A site crowded with lysines poses an awkward chemical problem. Their charged tips are well hydrated and their stems are flexible, so a binder must repay the cost of displacing water while also covering the nonpolar residues between them. The target here was a phosphate/phosphite/phosphonate ABC transporter substrate-binding protein from Flavobacteriales, possibly just one domain of it, and the binder was an antibody Fv. Every structure and binding effect below was computed, and none was measured.

Target sequence: MKYIIISFLLSVLFIFQGTTHAQNLVPVESTIEHADKLRPCLLVYVDPEPKTLKKAWRDFLKEKYDFKLKGIGFLSNKDVLSAKKVTLPAISPNALDFYTEIVPDANGSQMKVFASYG

Starting Fv: VH: QVQLVQSGAEVRKPGASVTVSCKTSGYTFTDYNIVWVRQAPGQGLEWMGVIDPEDGETYFAQKFKGRVTLTRDTSTSTVFMELSSLRSDDTAIYYCARRVFNYDGDDLIDYFDFWGQGTLVTVSS VL: DIVMTQSPLSLPVTPGEAASISCRSSQSLVHSDGNIYVDWYLQKPGQSPQLLIYLVSNRYTGVPHRFSGSGSGTEFTLKISRVEAEDVGVYYCMQNLKGYTFGQGTKVEIK

A model of the two together, with the target as the first chain:
């Protein structure tokens, strides 16, 4: 996995945790199947239920980075949201595709974040 | 104002391929997905696949994987559907439609708001 | 795969009467976000389909208030409070939780 993307995802999750006051997030490297390929991602478990987490995550990304999360991807998986062709000049001049999967977990939500150059 | 205009009727023999175009206007082409839905004579509606015109990402109903190809041309705001290895039971009207897959407030919505006029594809020996 | 089953398949009505169309899914259509992913479409004779209702009960822009949707879990209903001549056509429910699956259609016609 590319260091720049991983560092970005880690910093986003760290800033998000600070704005929610919900818990200390413990991101771990994992994989997710997307577009018929295994993609590297960061996995976290988060206390809120999926609907609450999705709202907080969408609001955070819009406020902090001006990302507009849209639904896209597999039709059987409304759990994956994306912001495509977003630019973060401080990180890279290249556009990024940013993805989030949020699904139920026993005590809240499982969240996977990943990104790729578009 | 939003308009999807499809190419004209096609006649093909079994084993051939066909391409149907869907030209869009009245909105930003890359902001919405395009779905393809077909309707055999006297039958109901059957979803085939979807394309995101921004990056060309596609997804297909399992029945059509390997036979349908969706592409787009952003310079002409046009989507193309190619169906290969045609059979007589592929005779149908093929529709393109605009997919809205967005948040409306806190609710994620997913529906088809504007449809093309349909393209009859006839497959006969 | 999720199967959508409509009843009745044919519904002759007198203008001004109410009409009710049922749709059942083979599995729950409730998503973890709390939404239920069922739409209703109308295909008038010789026309392309048009959206009527989304997320079970929301009327799409410009859809007359005589159309209403309801349901939960696996059972859904479209009601037309007073059928007008322009309401003839085939009505389809569609699930959009996992891919897209249409019901068989219900043909509404004036008798």
């Amino acid at each position: 996995m590319k260091y720049i993307i991983i560092s970005f995802l880690l910093s986003v999750l760290f800033i998000f945790q600070g704005t929610t006051h919900a818990q200390n997030l413990v991101p771990v490297e994992s994989t997710i199947e997307h577009a018929d390929k295994l993609r590297p991602c960061l996995l976290v478990y988060v206390d809120p239920e999926p609907k609450t987490l999705k709202k907080a995550w969408r609001d955070f990304l819009k406020e902090k980075y001006d990302f507009k999360l849209k639904g896209i991807g597999f039709l059987s998986n409304k759990d994956v949201l994306s912001a495509k062709k977003v630019t973060l000049p401080a990180i890279s001049p290249n556009a990024l595709d940013f993805y989030t999967e949020i699904v139920p977990d026993a005590n809240g939500s499982q969240m996977k974040v990943f990104a790729s150059y578009g | 104002q939003v308009q999807l205009v499809q190419s004209g009727a096609e006649v093909r023999k079994p084993g051939a391929s066909v391409t149907v175009s869907c030209k869009t206007s009245g909105y930003t082409f890359t902001d919405y997905n395009i779905v393809w839905v077909r309707q055999a004579p006297g039958q109901g509606l059957e979803w085939m696949g979807v394309i995101d015109p921004e990056d060309g990402e596609t997804y297909f109903a399992q029945k059509f994987k390997g036979r349908v190809t969706l592409t787009r041309d952003t310079s002409t705001s046009t989507v193309f559907m190619e169906l290969s290895s045609l059979r007589s039971d592929d005779t149908a009207i093929y529709y393109c439609a605009r997919r809205v897959f967005n948040y409306d407030g806190d609710d994620l919505i997913d529906y088809f708001d504007f449809w093309g006029q349909g393209t009859l594809v006839t497959v006969s020996s | 795969d999720i199967v959508m089953t409509q009843s009745p398949l044919s519904l002759p009505v007198t203008p001004g009467e109410a009409a009710s169309i049922s749709c059942r899914s083979s599995q729950s259509l409730v998503h973890s976000d709390g939404n239920i992913y069922v739409d209703w479409y109308l295909q008038k004779p010789g026309q392309s389909p048009q959206l009527l209702i989304y997320l079970v009960s929301n009327r799409y822009t410009g859809v007359p208030h005589r159309f209403s949707g309801s349901g939960s879990g696996t059972e859904f209903t479209l009601k037309i409070s007073r059928v007008e001549a322009e309401d003839v056509g085939v009505y389809y429910c569609m699930q959009n939780l996992k891919g897209y699956t249409f019901g068989q259609g219900t043909k509404v016609e004036i008798k």

Numbering is sequential along each chain. Antibody residues carry HC (heavy chain) or LC (light chain), and unprefixed residues belong to the target.

## Mutant 1: HC 106 and LC 37

Changing HC aspartate 106 to tryptophan and LC tyrosine 37 to threonine made predicted binding weaker than in the starting design. HC Asp106, in CDR-H3, had formed a salt bridge with Lys55, while LC Tyr37, in CDR-L1, had rested against Lys78. The mutant could not be placed reliably, so the lost charge and the lost ring were both only suspects.

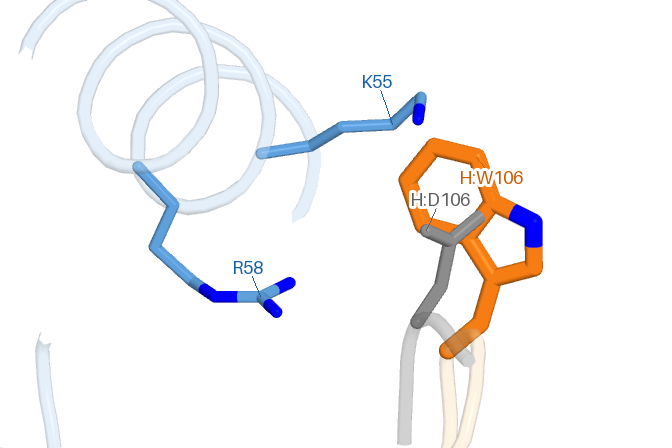
HC aspartate 106 to tryptophan near Lys55 and Arg58, overlaid on the earlier pose, with the old side chain gray, the new one orange and the target blue. Only one of the repeated predictions is pictured each time, with dashes for its possible hydrogen bonds; the text goes by what most predictions agree on, which may be fewer bonds.

## Mutant 2: HC 110 and LC 97

With HC aspartate 110 to tyrosine and LC leucine 97 to asparagine, the Fv was a far poorer predicted binder. HC Asp110 had paired with Lys78, and LC Leu97, in CDR-L3, had only grazed Leu75, Ser76 and Lys78. No dependable pose emerged to show which mutation mattered. The starting design remained the running best.

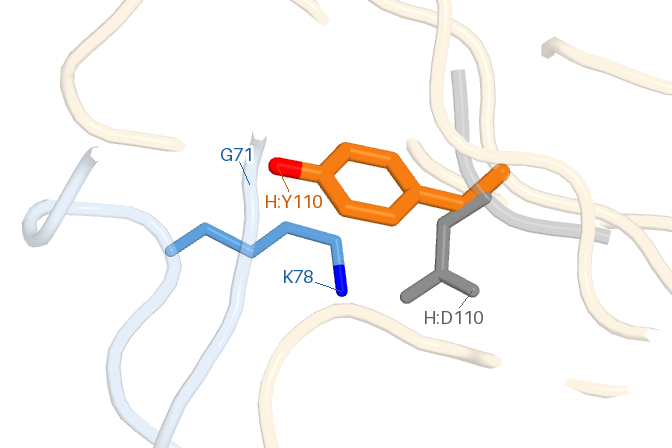
HC aspartate 110 to tyrosine near Gly71 and Lys78, overlaid on the earlier pose.

## Mutant 3: LC 31

LC histidine 31 to asparagine gave stronger predicted binding and became the running best. The smaller amide kept the hydrogen bond to Asp79 but gave up the histidine's packing on Lys78. In CDR-H2, HC Asp52 switched from Lys84 to Lys70, HC Glu54 also reached Lys70, and HC Val50 met Ile72. A compact donor may have let the whole Fv settle more favorably.

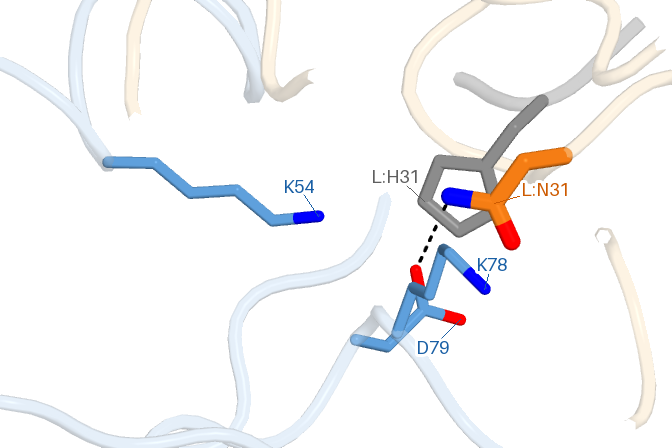
LC histidine 31 to asparagine, with Lys54, Lys78 and Asp79.

## Mutant 4: HC 102 and LC 31

HC asparagine 102 to leucine, together with LC asparagine 31 to tyrosine, was predicted to be damaging. LC Tyr31 lay against Lys78 and Asp79 and hydrogen-bonded to the latter, while HC Leu102 lost a faint contact with Arg58. Nearby, LC Ser32 left Pro104 and HC Asp107 lost its salt bridge to Lys51. The ring's local gains may have come at its neighbors' expense.

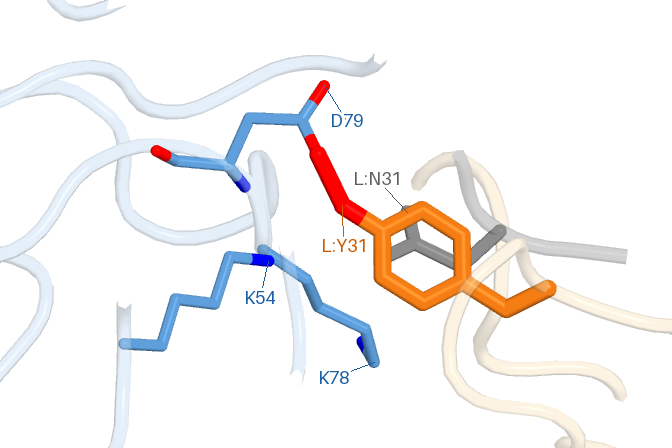
LC asparagine 31 to tyrosine, with Lys54, Lys78 and Asp79.

## Mutant 5: HC 103 and LC 32

Predicted binding barely moved with HC tyrosine 103 to serine and LC serine 32 to asparagine, so neither was kept. HC Ser103 still touched Arg58 and added a backbone hydrogen bond to it. LC Asn32 preserved the serine's hydrogen bond to Asp79 and its packing on Pro104. Both replacements apparently covered the old jobs.

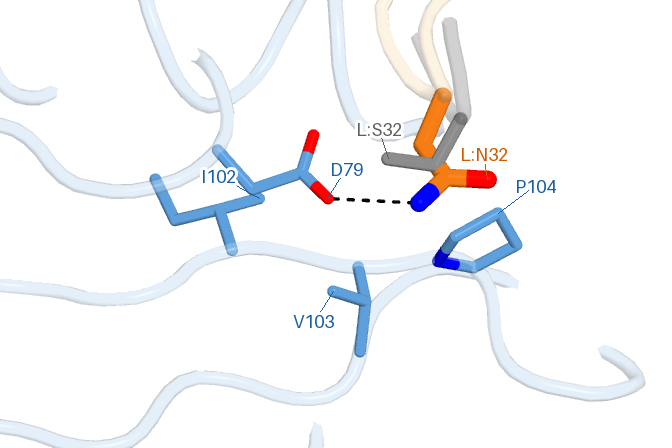
LC serine 32 to asparagine, with Asp79, Val103 and Pro104.

## Mutant 6: HC 57 and HC 108

Combining HC glutamate 57 to isoleucine with HC leucine 108 to tyrosine produced a poorer predicted binder. HC Glu57 had packed on Ile72 and paired with Lys84, and isoleucine did neither. HC Tyr108 traded Lys78 for Lys54 and Leu81. The missing salt bridge was a plausible cause, though the two mutations were not separated.

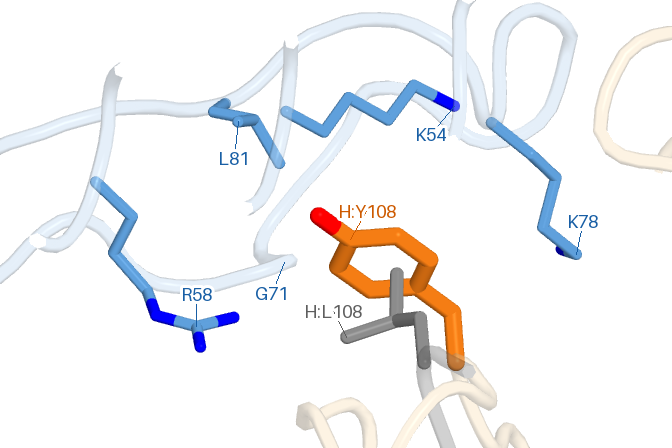
HC leucine 108 to tyrosine, with Lys54, Lys78 and Leu81.

## Mutant 7: LC 31 and LC 33

LC asparagine 31 to tyrosine, this time with LC aspartate 33 to glycine, weakened predicted binding. The tyrosine again contacted Lys78 and Asp79, but glycine could not replace the salt bridge from LC Asp33 to Lys54. LC Asn35 also lost its hydrogen bond to Lys51, suggesting that CDR-L1 had loosened its hold on this helix.

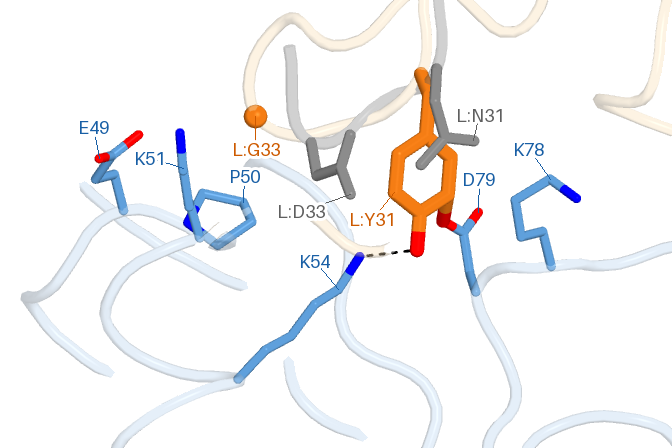
LC asparagine 31 to tyrosine and LC aspartate 33 to glycine, with Lys51, Lys54, Lys78 and Asp79.

## Mutant 8: LC 32

On its own, LC serine 32 to aspartate was predicted to be damaging. The side chain still reached Pro104, but a carboxylate now sat beside Asp79, where serine and asparagine had both made hydrogen bonds. Repulsion was the likely reason: even on a basic surface, this position faced an acid.

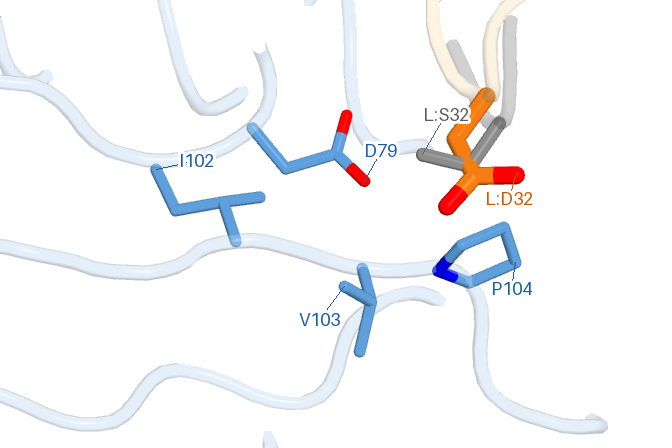
LC serine 32 to aspartate, with Asp79, Val103 and Pro104.

## Mutant 9: HC 99

HC arginine 99 to serine was predicted to be tolerated, with no gain to carry forward. The arginine, at the base of CDR-H3, had only brushed Gly71, Ile72 and Leu75, and serine made no lasting contact. In this pose the long side chain seemed to contribute little.

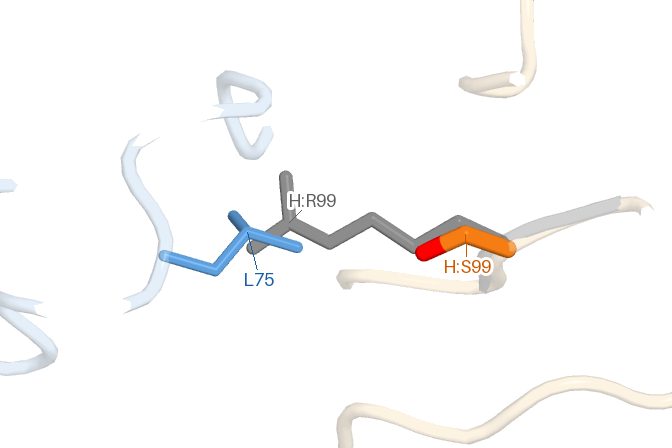
HC arginine 99 to serine near Leu75, with the old binder overlaid on the new pose.

## Mutant 10: HC 31 and LC 98

Predicted binding was weaker after HC aspartate 31 to tyrosine and LC lysine 98 to alanine. HC Asp31, in CDR-H1, had made a salt bridge with Lys68, whereas tyrosine merely skimmed Lys70. LC position 98 was marginal to the interface before and after, making the lost charge pair the likelier cause.

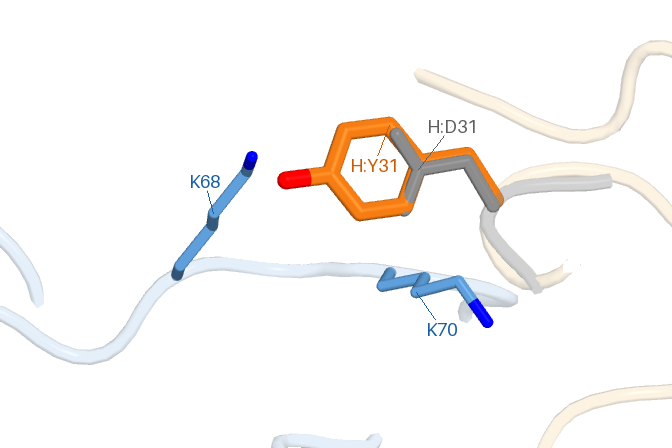
HC aspartate 31 to tyrosine near Lys68 and Lys70, with the old binder overlaid on the new pose.

## Mutant 11: HC 31 and LC 31

The mutant carrying HC aspartate 31 to glycine and LC asparagine 31 to phenylalanine was a poorer predicted binder. Glycine gave up the Lys68 salt bridge. Phenylalanine covered Lys78 and Asp79 but had no side-chain donor for the carboxylate, and CDR-L1 lost its links to Lys51 and Lys54. Either mutation could have been responsible.

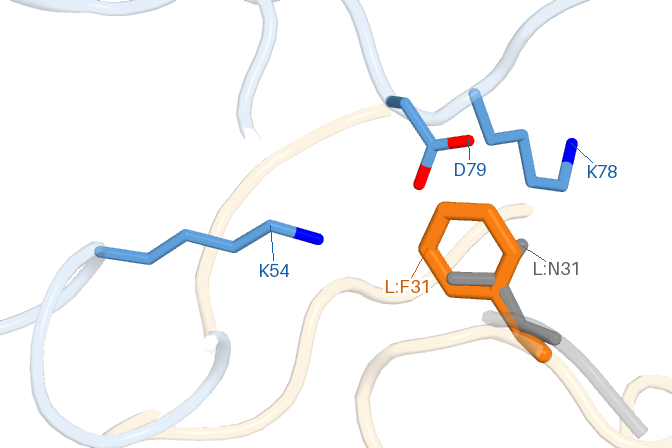
LC asparagine 31 to phenylalanine, with Lys54, Lys78 and Asp79.

## Mutant 12: LC 34

LC glycine 34 to aspartate left predicted binding essentially unchanged and was not retained. Neither residue made a consistent target contact. An extra acid apparently offered little without a lysine to pair with.

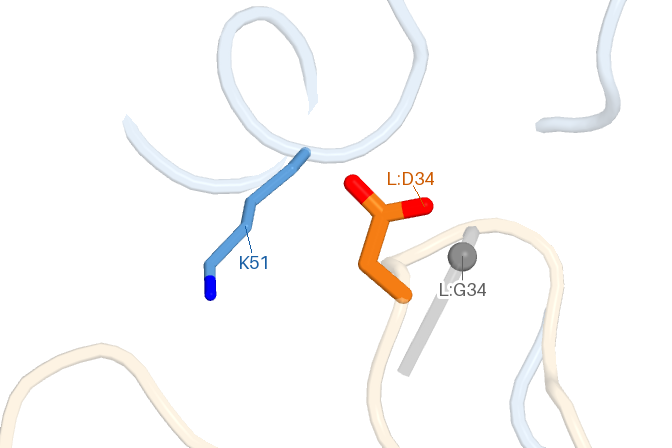
LC glycine 34 to aspartate, with Lys51.

## Mutant 13: HC 59 and HC 99

HC tyrosine 59 to isoleucine plus HC arginine 99 to valine was predicted to be tolerated, leaving mutant 3 as the running best. Isoleucine took over the tyrosine's packing on Leu75, suggesting that nonpolar surface sufficed there. HC Val99, like the earlier serine, stayed clear of the target.

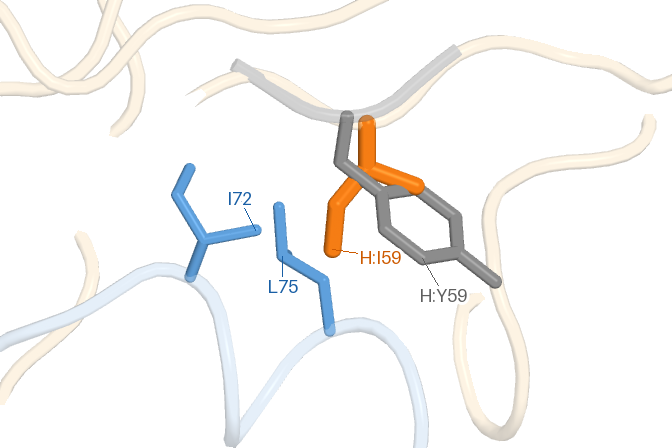
HC tyrosine 59 to isoleucine near Ile72 and Leu75, with the old binder overlaid on the new pose.

## Mutant 14: HC 101 and LC 35

With HC phenylalanine 101 to tyrosine and LC asparagine 35 to threonine, predicted binding was much stronger, and this became the running best. The CDR-H3 ring extended its contact from Gly71 to Leu69, Lys70 and Lys78. LC Thr35 gave up the hydrogen bond to Lys51, but LC Asp33 now nestled against Pro50 and Lys51, and HC Tyr103 reached Lys55. Closer seating of both loops may have explained the gain, which could not be assigned to either mutation alone.

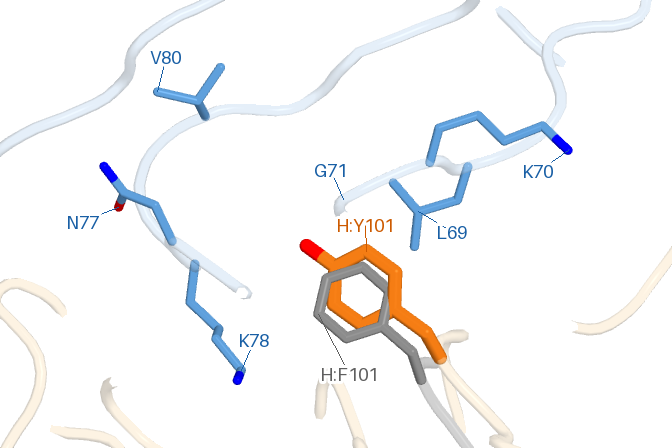
HC phenylalanine 101 to tyrosine, with Leu69, Lys70, Gly71 and Lys78.

## Mutant 15: HC 102 and HC 103

HC asparagine 102 to leucine and HC tyrosine 103 to leucine were together predicted to be severely damaging. In the running best, HC Asn102 hydrogen-bonded to Arg58 and HC Tyr103 lay across Lys55 and Arg58. Of these contacts, the leucines kept only the packing of HC 103 on Arg58. The pose shifted, breaking the salt bridges to Lys68 and from HC Asp52 to Lys70. This polar tip had probably helped orient the heavy chain.

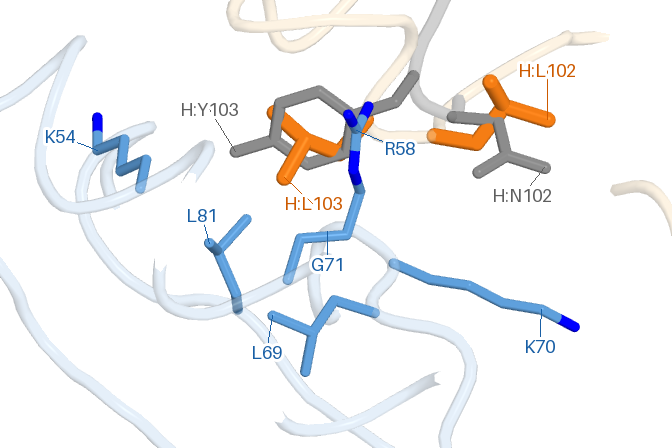
HC asparagine 102 and HC tyrosine 103 to leucine near Lys54, Arg58 and Leu81, with the old binder overlaid on the new pose.

## Mutant 16: HC 101 and HC 107

HC tyrosine 101 to phenylalanine, paired with HC aspartate 107 to asparagine, was predicted to be advantageous and became the running best. The restored phenylalanine kept the broad contact with Leu69, Lys70 and Gly71, exchanging Lys78 for Phe74, so the hydroxyl was evidently dispensable. HC Asn107 replaced a salt bridge to Lys51 with a hydrogen bond.

Elsewhere, HC Glu54 gained Lys68, and HC Arg99 moved away from the like charge of Lys78 to pack on Gly71 and Leu75. These shifts may have outweighed the loss of the salt bridge from HC Asp110 to Lys78.

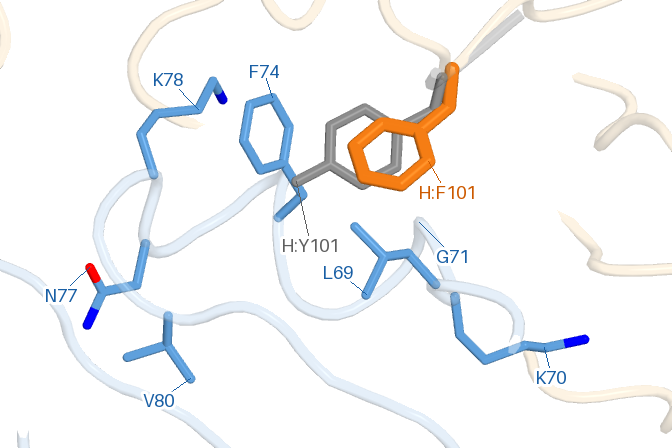
HC tyrosine 101 to phenylalanine, with Leu69, Lys70, Gly71, Phe74 and Lys78.

## What the target wants

Mutant 16 was the best overall, a far better predicted binder than the start, with a confidently modelled interface. Its net mutations were LC histidine 31 to asparagine, LC asparagine 35 to threonine and HC aspartate 107 to asparagine.

Final Fv: VH: QVQLVQSGAEVRKPGASVTVSCKTSGYTFTDYNIVWVRQAPGQGLEWMGVIDPEDGETYFAQKFKGRVTLTRDTSTSTVFMELSSLRSDDTAIYYCARRVFNYDGDNLIDYFDFWGQGTLVTVSS VL: DIVMTQSPLSLPVTPGEAASISCRSSQSLVNSDGTIYVDWYLQKPGQSPQLLIYLVSNRYTGVPHRFSGSGSGTEFTLKISRVEAEDVGVYYCMQNLKGYTFGQGTKVEIK

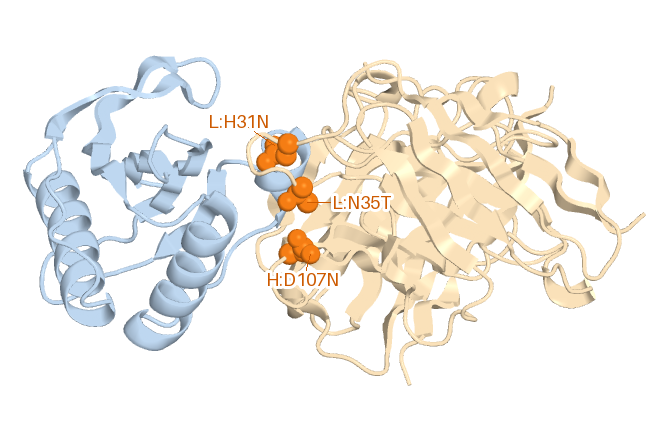
The final complex, with the target pale blue, the binder pale orange and side chains that differ from the start as orange spheres.

The predictions favored a nonpolar center surrounded by well-placed polar partners. An aromatic ring at HC 101 covered Leu69 through Gly71 and Phe74, while HC Val50, HC Tyr59, HC Leu108 and LC Tyr100 shared the Ile72, Phe74 and Leu75 patch. Lys78 was held by LC Tyr37 and backbone hydrogen bonds from CDR-L3.

Around that center, the favored design had acids at HC 31, 52, 54 and 57 facing Lys68, Lys70 and Lys84, and one at LC 33 facing Lys54. It had small neutral donors at LC 31 and 32 for Asp79, and polar groups at HC 102 and 103 for Arg58. At Lys51, a neutral amide from HC 107 sufficed, alongside a threonine at LC 35.

The clearest thing to avoid was an acid at LC 32. On the evidence of paired mutations, the predictions also disfavored large rings at LC 31, leucines at the CDR-H3 tip, and replacing lysine-paired acids with glycine or hydrophobic residues.